The target is a DUF4188 domain-containing protein from Sphingorhabdus, or possibly one domain of it: MNEIYEGRWIARLDEPFVVLLIGIRINKPWHIHRWLPLVFQMSQMLRELNDNGDPGFLGGQTWFGRTTVLIQYWRSMEDLERYSTAKLPNRTPAWATFNEAVKATDSVGAYHELYAIEQGSYDNAFINMPRTLFSSVAPIRAVDDDSPFSGPSMAHGSRLSGPAPRFWGF

The starting design is a 65-residue minibinder with three helices: METVEEAYKKYVEYVREKEKNGEDDDELLEKAFNKFVKSIAKIMKKTGLTIEEVLSIMQDALNEL

Structure prediction before any mutation:
Amino acid sequence: MNEIYEGRWIARLDEPFVVLLIGIRINKPWHIHRWLPLVFQMSQMLRELNDNGDPGFLGGQTWFGRTTVLIQYWRSMEDLERYSTAKLPNRTPAWATFNEAVKATDSVGAYHELYAIEQGSYDNAFINMPRTLFSSVAPIRAVDDDSPFSGPSMAHGSRLSGPAPRFWGF
Amino acid sequence: METVEEAYKKYVEYVREKEKNGEDDDELLEKAFNKFVKSIAKIMKKTGLTIEEVLSIMQDALNEL
């Protein structure tokens, strides 16, 4: 059983890092022959990264569904770029053809988002959670219950004001 | 009992035939897909196969086609 960290916790890394979100959407599930190889290729690439690692890779998680989300944390943009361009010797041709397969049909969508994160530019909260996502790759600490639940001010000091965004209403 | 490989090969050959003939209407294919999914669910319940094992069997079968 994954250990649950009861109460409110925050995760903070005292250096810059990069967040990569990447995934696919199965637009037409009945076209199994079009999306199944891509799911398999993505799973293979994730296993190779998890098994072999990289000095710049901090960790990642995948949520599978009709829209798959793979979230990766890297120490720097340069580390991510170096990994992406260096190509491991046993890397399959499927990686090189992934974007081509998606462009060839509307059966599958693909996306990625890449964020360079400056120190102190973010906030988070993990309440009654195991270590997951950023809390699995950065030091965590418990915070008092009277900390603002509605705002990100604990990670960025006190200059954030006004009502919390809707997604922080937990 | 029908195996995952047999069920999947019949399904993908059906879809490819419809695509080849220009008869690949999304509503038609979705109905066939739902029937296929129900068949796989029954096989998984009886055999104890995991979804990962099923997907691997399907990918191997697809590589043969």

The site on the target centres on a helical stretch from I32 to R47, rich in nonpolar side chains and bordered by loops that carry W30 and F64. Every structure and every change in binding described here is a prediction, not a measurement. Each candidate adds substitutions to the current lead, initially the starting design, and is compared with it.

The first candidate is E19M/L55M/L62G. The binder's E19 bonds to the target's H33 and R34, while L55 touches target L36, and L62 touches target H33 and P37. The combination is predicted to impair binding severely, and no reliable pose emerges. Losing a salt bridge and putting flexible glycine in a helix may both contribute.

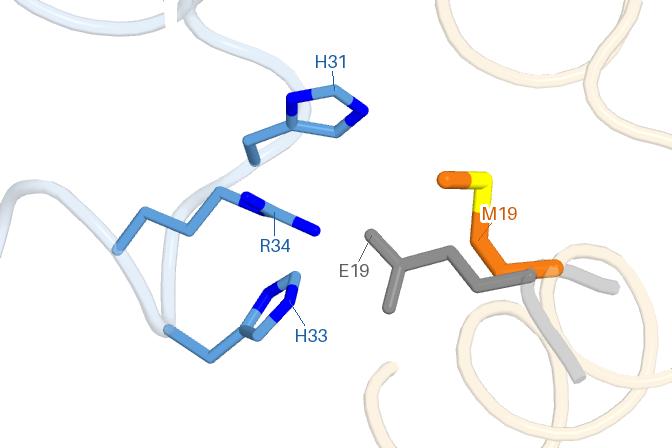
E19M near the target's H31, H33 and R34, with the old side chain gray, the new one orange and target residues blue. The close-ups each come from a single predicted structure, whose polar contacts are dashed; the text follows the consensus of the predictions, so the two can differ.

N34A/L55I changes a binder asparagine with no regular partner, along with the leucine against target L36. The modelled interaction gets much weaker. I55 only grazes the target's L36 and F40, suggesting that its branched shape fits poorly in this pose, though N34A could also matter.

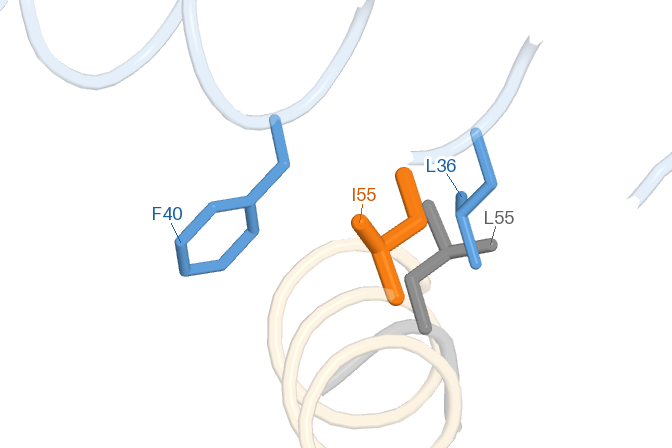
L55I beside the target's L36 and F40.

In E19D/E30Q/F33Y/L55E, the binder's E19 and L55 change together with E30, which lies against target W30, and F33, which meets target P29, W30 and I32. This candidate underperforms badly in silico and has no convincing placement. A charge facing the target's nonpolar L36 is one plausible cost.

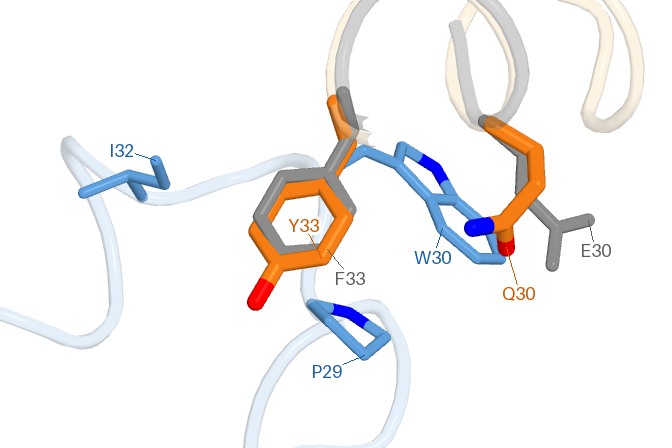
F33Y and E30Q with the target's P29, W30 and I32.

L29Y/F33W/Q59Y/L62W puts large aromatics at four binder positions. L29 and F33 share target W30, Q59 covers target P37 and F40, and L62 also reaches P37. Predicted binding drops sharply, leaving no trustworthy pose. Together the rings may be too bulky.

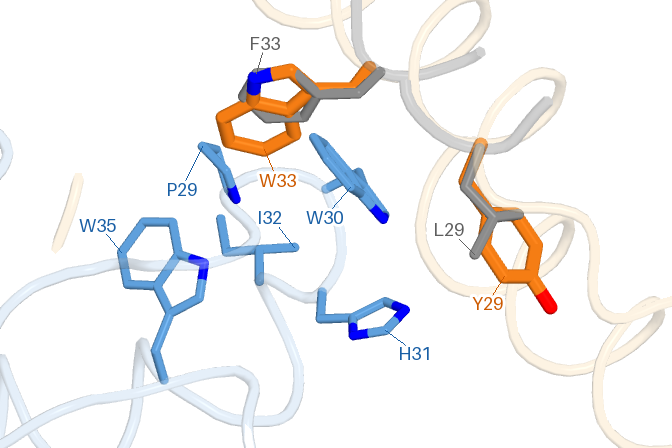
F33W and L29Y by the target's P29, W30, I32 and W35.

E19D/F33W/Q59L revisits the binder residues facing the target's R34, W30 and F40, respectively. The modelled interaction becomes far weaker. D19 keeps the salt bridge but not the hydrogen bond, and W33 and L59 retain their partners. However, the binder's F36 and M58 lose hold of target I32, so neighbouring packing may be disturbed.

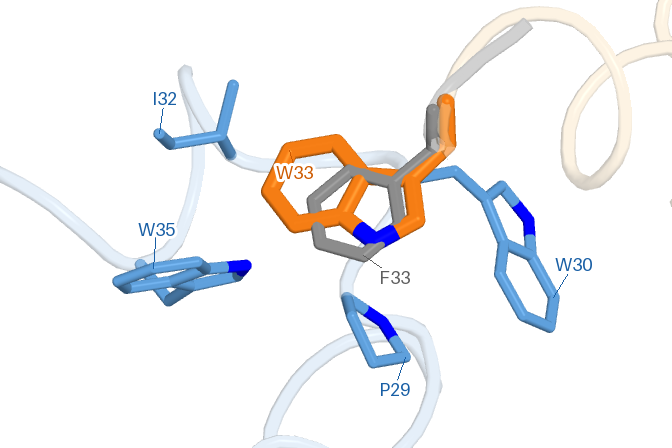
F33W among the target's P29, W30, I32 and W35.

Next comes Y8F/E52D/S56Q. The binder's Y8 rests on target I32 and S56 on target F40, while E52 has no lasting contact. The set is predicted to improve binding and becomes the current lead. F8 adds target L36, D52 hydrogen-bonds to target S43 and lies against R47, and Q56 stays on F40. The binder also repositions, giving up E19's salt bridge and setting F33 and F36 against the target loop containing F64. A less polar ring and a shorter acid plausibly suit this arrangement, but their effects cannot be separated.

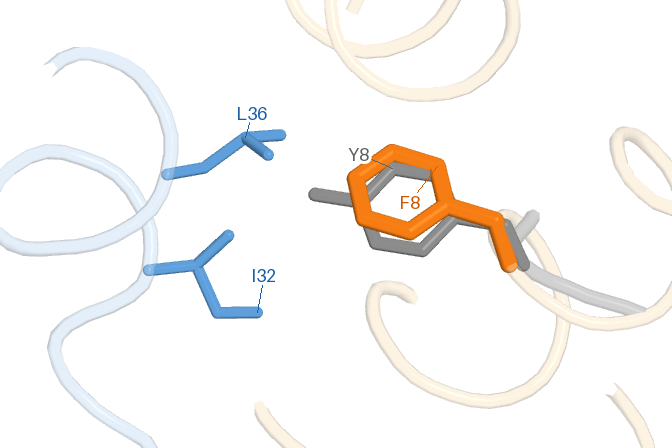
Y8F with the target's I32 and L36.

F8W/E19V/L55I alters the binder's ring on target I32 and L36, a glutamate now just brushing target W30, and a leucine now on target V39 and F64. It falls far behind in silico, with no dependable pose. Tryptophan may overfill the space at binder position 8.

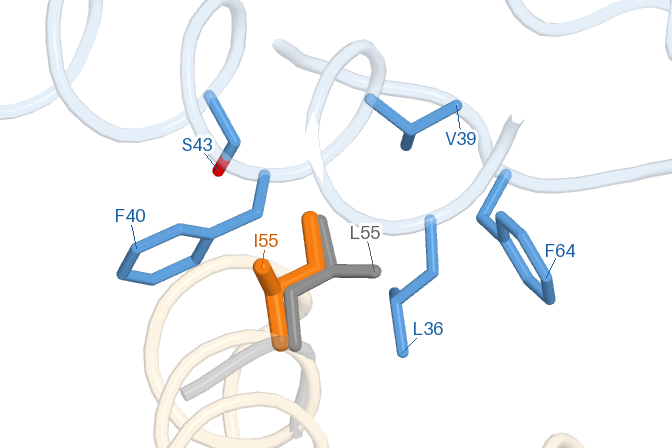
L55I near the target's L36, V39, F40, S43 and F64.

F33A/F36R/D52E/M58Y has a wide reach. The binder's F33 nestles among target I26, P29, W35, G65 and R66, and F36 meets target F64. Binder D52 bonds to target S43, and M58 touches target W35 and L36. A large loss of binding is predicted, and the pose is uncertain. Removing both phenylalanines probably strips away important nonpolar packing.

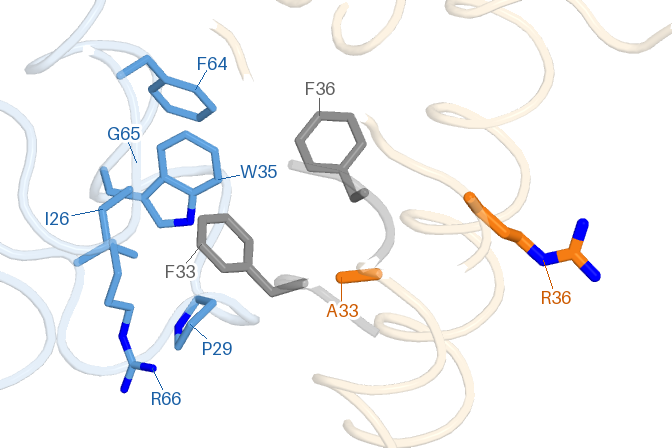
F33A and F36R facing the target's I26, P29, W35, F64 and R66.

E30D/L55I shortens the binder acid now paired with target R66 and reshapes the leucine on target V39 and F64. The pair outperforms the current lead in silico and replaces it. D30 keeps the salt bridge, I55 fits against the target's V39, F40 and S43, and binder D52 gains a hydrogen bond to target T62. L55I appeared earlier in poorer candidates, so its value seems to depend on the pose and the accompanying substitutions.

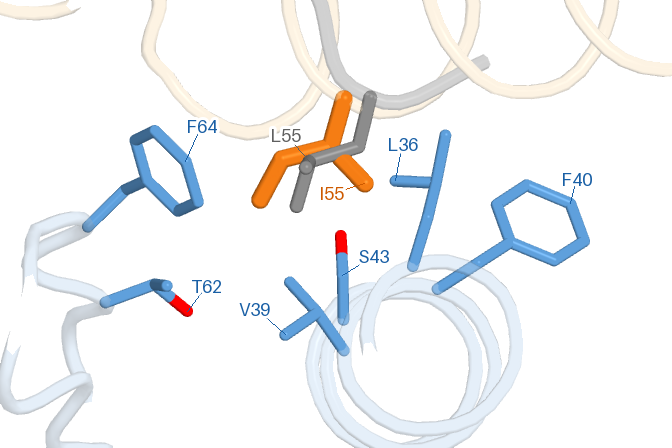
L55I among the target's V39, F40, S43 and F64.

In D26E/K42R/I51A/Q59M, binder D26 starts on target W30, I51 on target T62 and F64, and Q59 on target F40, while K42 has no consistent partner. The modelled interaction gets stronger, and all four are carried forward. M59 spreads across the target's L36, P37 and F40, and A51 sits against its T62 and W63. E26 stays on target W30, and R42 remains unengaged. Flexible, nonpolar methionine likely suits its patch, although no candidate tests it alone.

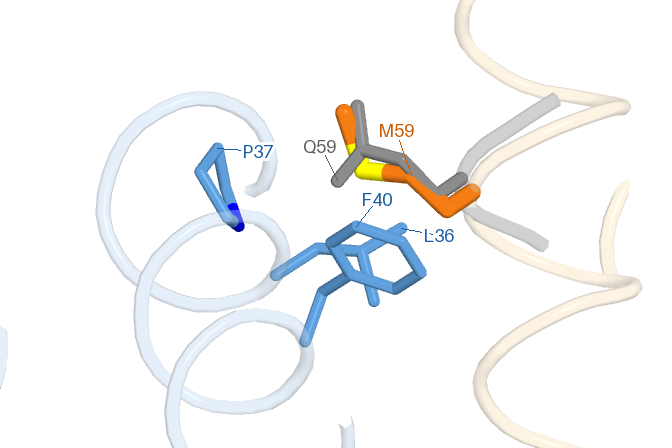
Q59M with the target's L36, P37 and F40.

D52H/M59I replaces the binder's hydrogen-bonding partner for target S43 and T62, plus that methionine. It is predicted to impair binding greatly. I59 keeps the same neighbours, and H52 still bonds to target S43 but loses T62. Giving up the negative charge beside target R47 may add to the cost.

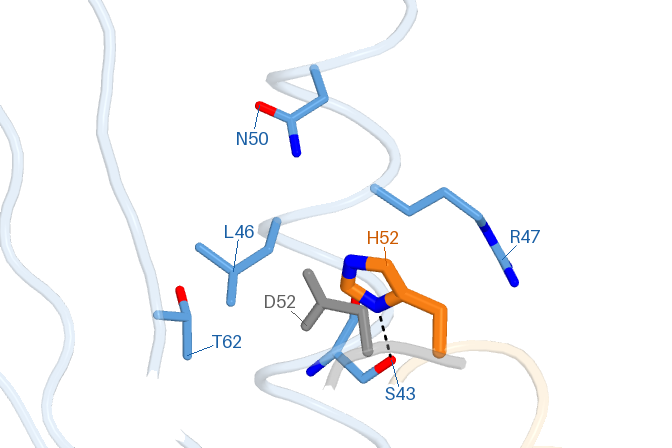
D52H near the target's S43, R47 and T62.

F33L/D52L/M58I changes the binder's ring by target P29 and W35, the same aspartate, and the methionine now on target L36 and F64. The candidate underperforms heavily in silico and finds no settled pose. Leucine cannot supply the aspartate's hydrogen bonds, which may be part of the explanation.

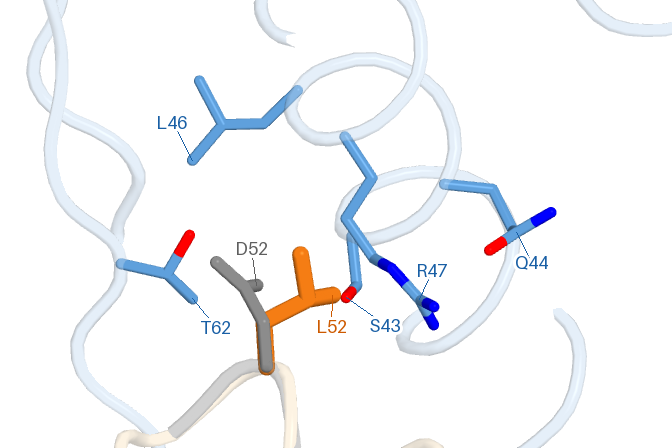
D52L beside the target's S43, R47 and T62.

F8M/Y11A removes two binder rings that share target I32, with F8 also touching target L36 and Y11 target P29. Modelled binding weakens greatly. M8 keeps only I32, A11 scarcely reaches it, and the binder shifts, breaking D30's salt bridge to target R66. The rings probably help hold the first helix in place.

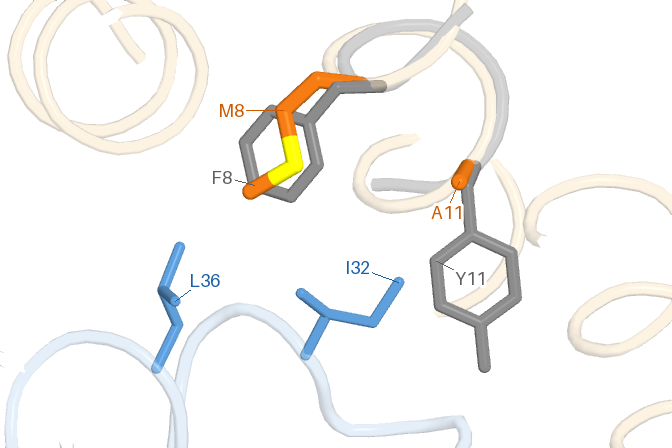
F8M and Y11A with the target's I32 and L36.

L29Q/D30E/F36I concerns the binder's second helix, where these residues meet the target's W30, R66 and F64, respectively. The prediction is for much poorer binding, without a credible pose. Glutamate formed that salt bridge in an earlier lead, so lost nonpolar packing at the other two positions seems the likelier cause.

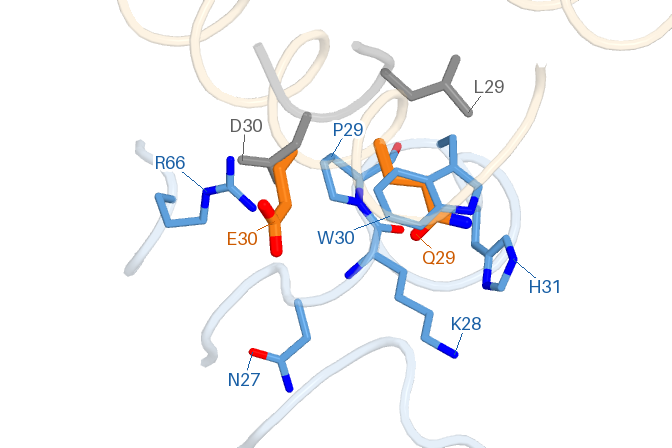
L29Q and D30E near the target's P29, W30 and R66.

Y11L/E26D/I40F changes the binder's Y11 on target P29 and I32, E26 on target W30, and I40, which skims target F64. The modelled interaction gets far weaker. L11 retains only I32, D26 stays on W30, and the new phenylalanine finds no stable partner. As with Y11A, the binder moves and the salt bridge to target R66 disappears, hinting that the tyrosine helps set the pose.

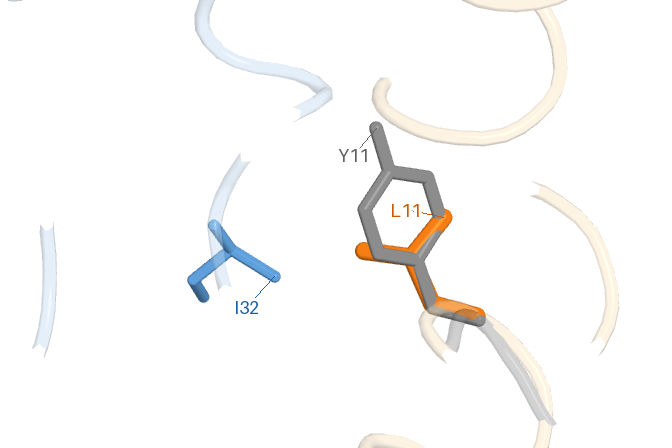
Y11L beside the target's I32.

D52R/Q56Y replaces two binder neighbours of target R47: the aspartate resting against it, and the glutamine that now hydrogen-bonds to it while touching target F40. This is predicted to impair binding substantially. Y56 keeps those contacts and adds a hydrogen bond to target Q44, but R52 loses the aspartate's bonds and brings positive charge close to R47. Repulsion could explain the accompanying change in pose.

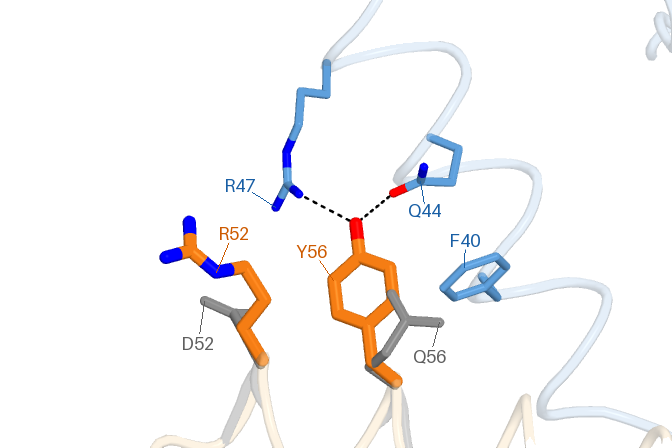
D52R and Q56Y with the target's F40, Q44 and R47.

In R16T/E26K/D30Q, binder R16 hardly touches target H33, E26 lies on target W30, and D30 pairs with target R66. The candidate underperforms by a wide margin in silico, and its placement is unresolved. Neutral glutamine cannot form the salt bridge, a likely contributor.

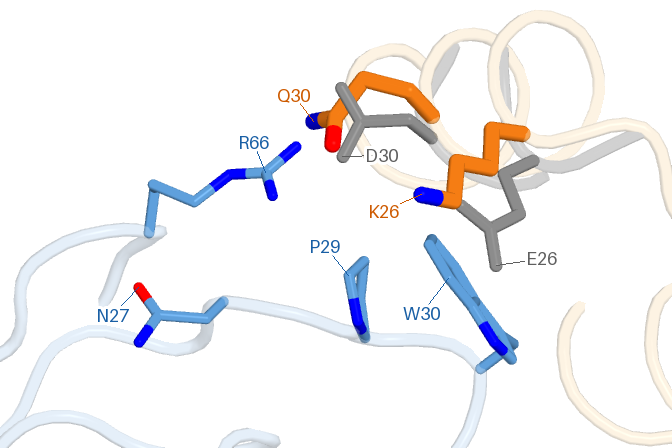
D30Q and E26K near the target's N27, P29, W30 and R66.

E26Q/A51R/L62N alters binder residues that touch the target's W30, its T62 and W63, and its I32, H33 and L36, respectively. Predicted binding falls steeply as the binder shifts. Q26 stays on W30, but R51 only brushes target F64 and N62 disengages. Arginine may be too long for its spot, and asparagine too polar for the surface that leucine covered.

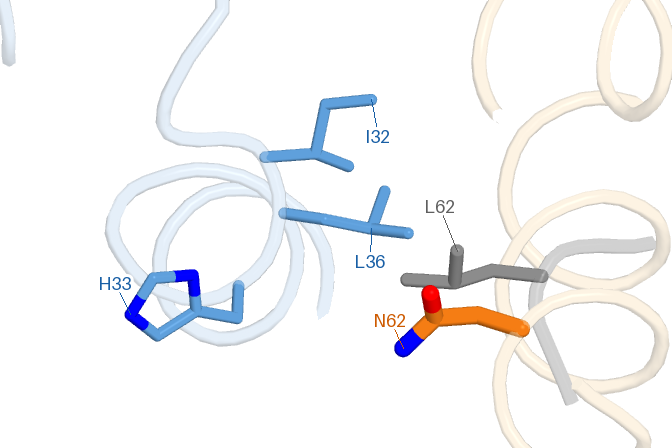
L62N by the target's I32, H33 and L36.

The best design overall carries Y8F/D26E/E30D/K42R/I51A/E52D/L55I/S56Q/Q59M. It far outperforms the starting design in silico and has a confidently modelled interface: METVEEAFKKYVEYVREKEKNGEDDEELLDKAFNKFVKSIARIMKKTGLTADEVIQIMMDALNEL

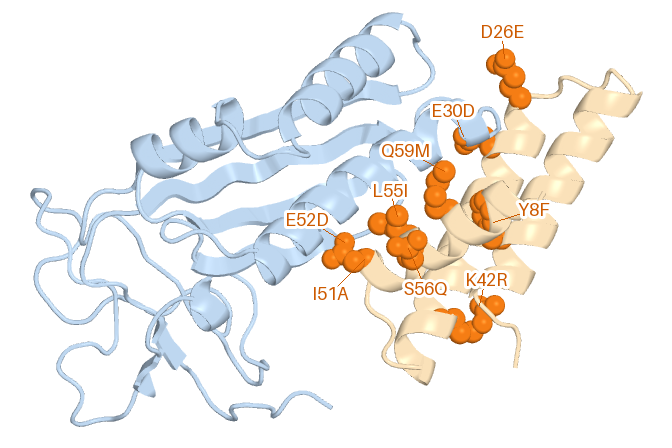
The final complex, with the target pale blue, the binder pale orange and side chains that differ from the start as orange spheres.

The predictions favor a broad nonpolar face, although substitutions were always tested in groups and individual preferences remain inferences. On the binder, that means aromatic F8 and Y11 around target I32, L29 on target W30, F33 by target P29 and W35, and F36 on target F64. The binder's I55, M58, M59 and L62 cover the target's helical surface from I32 to F40, with small A51 beside target T62 and W63.

Around that face, the predictions favor matched polar groups: an acid at binder position 30 for target R66, aspartate at 52 for target S43 and T62, and glutamine at 56 near target R47. They argue against positive charge beside R47, polar or charged replacements within the nonpolar face, removing its aromatic rings, and adding several bulky side chains at once.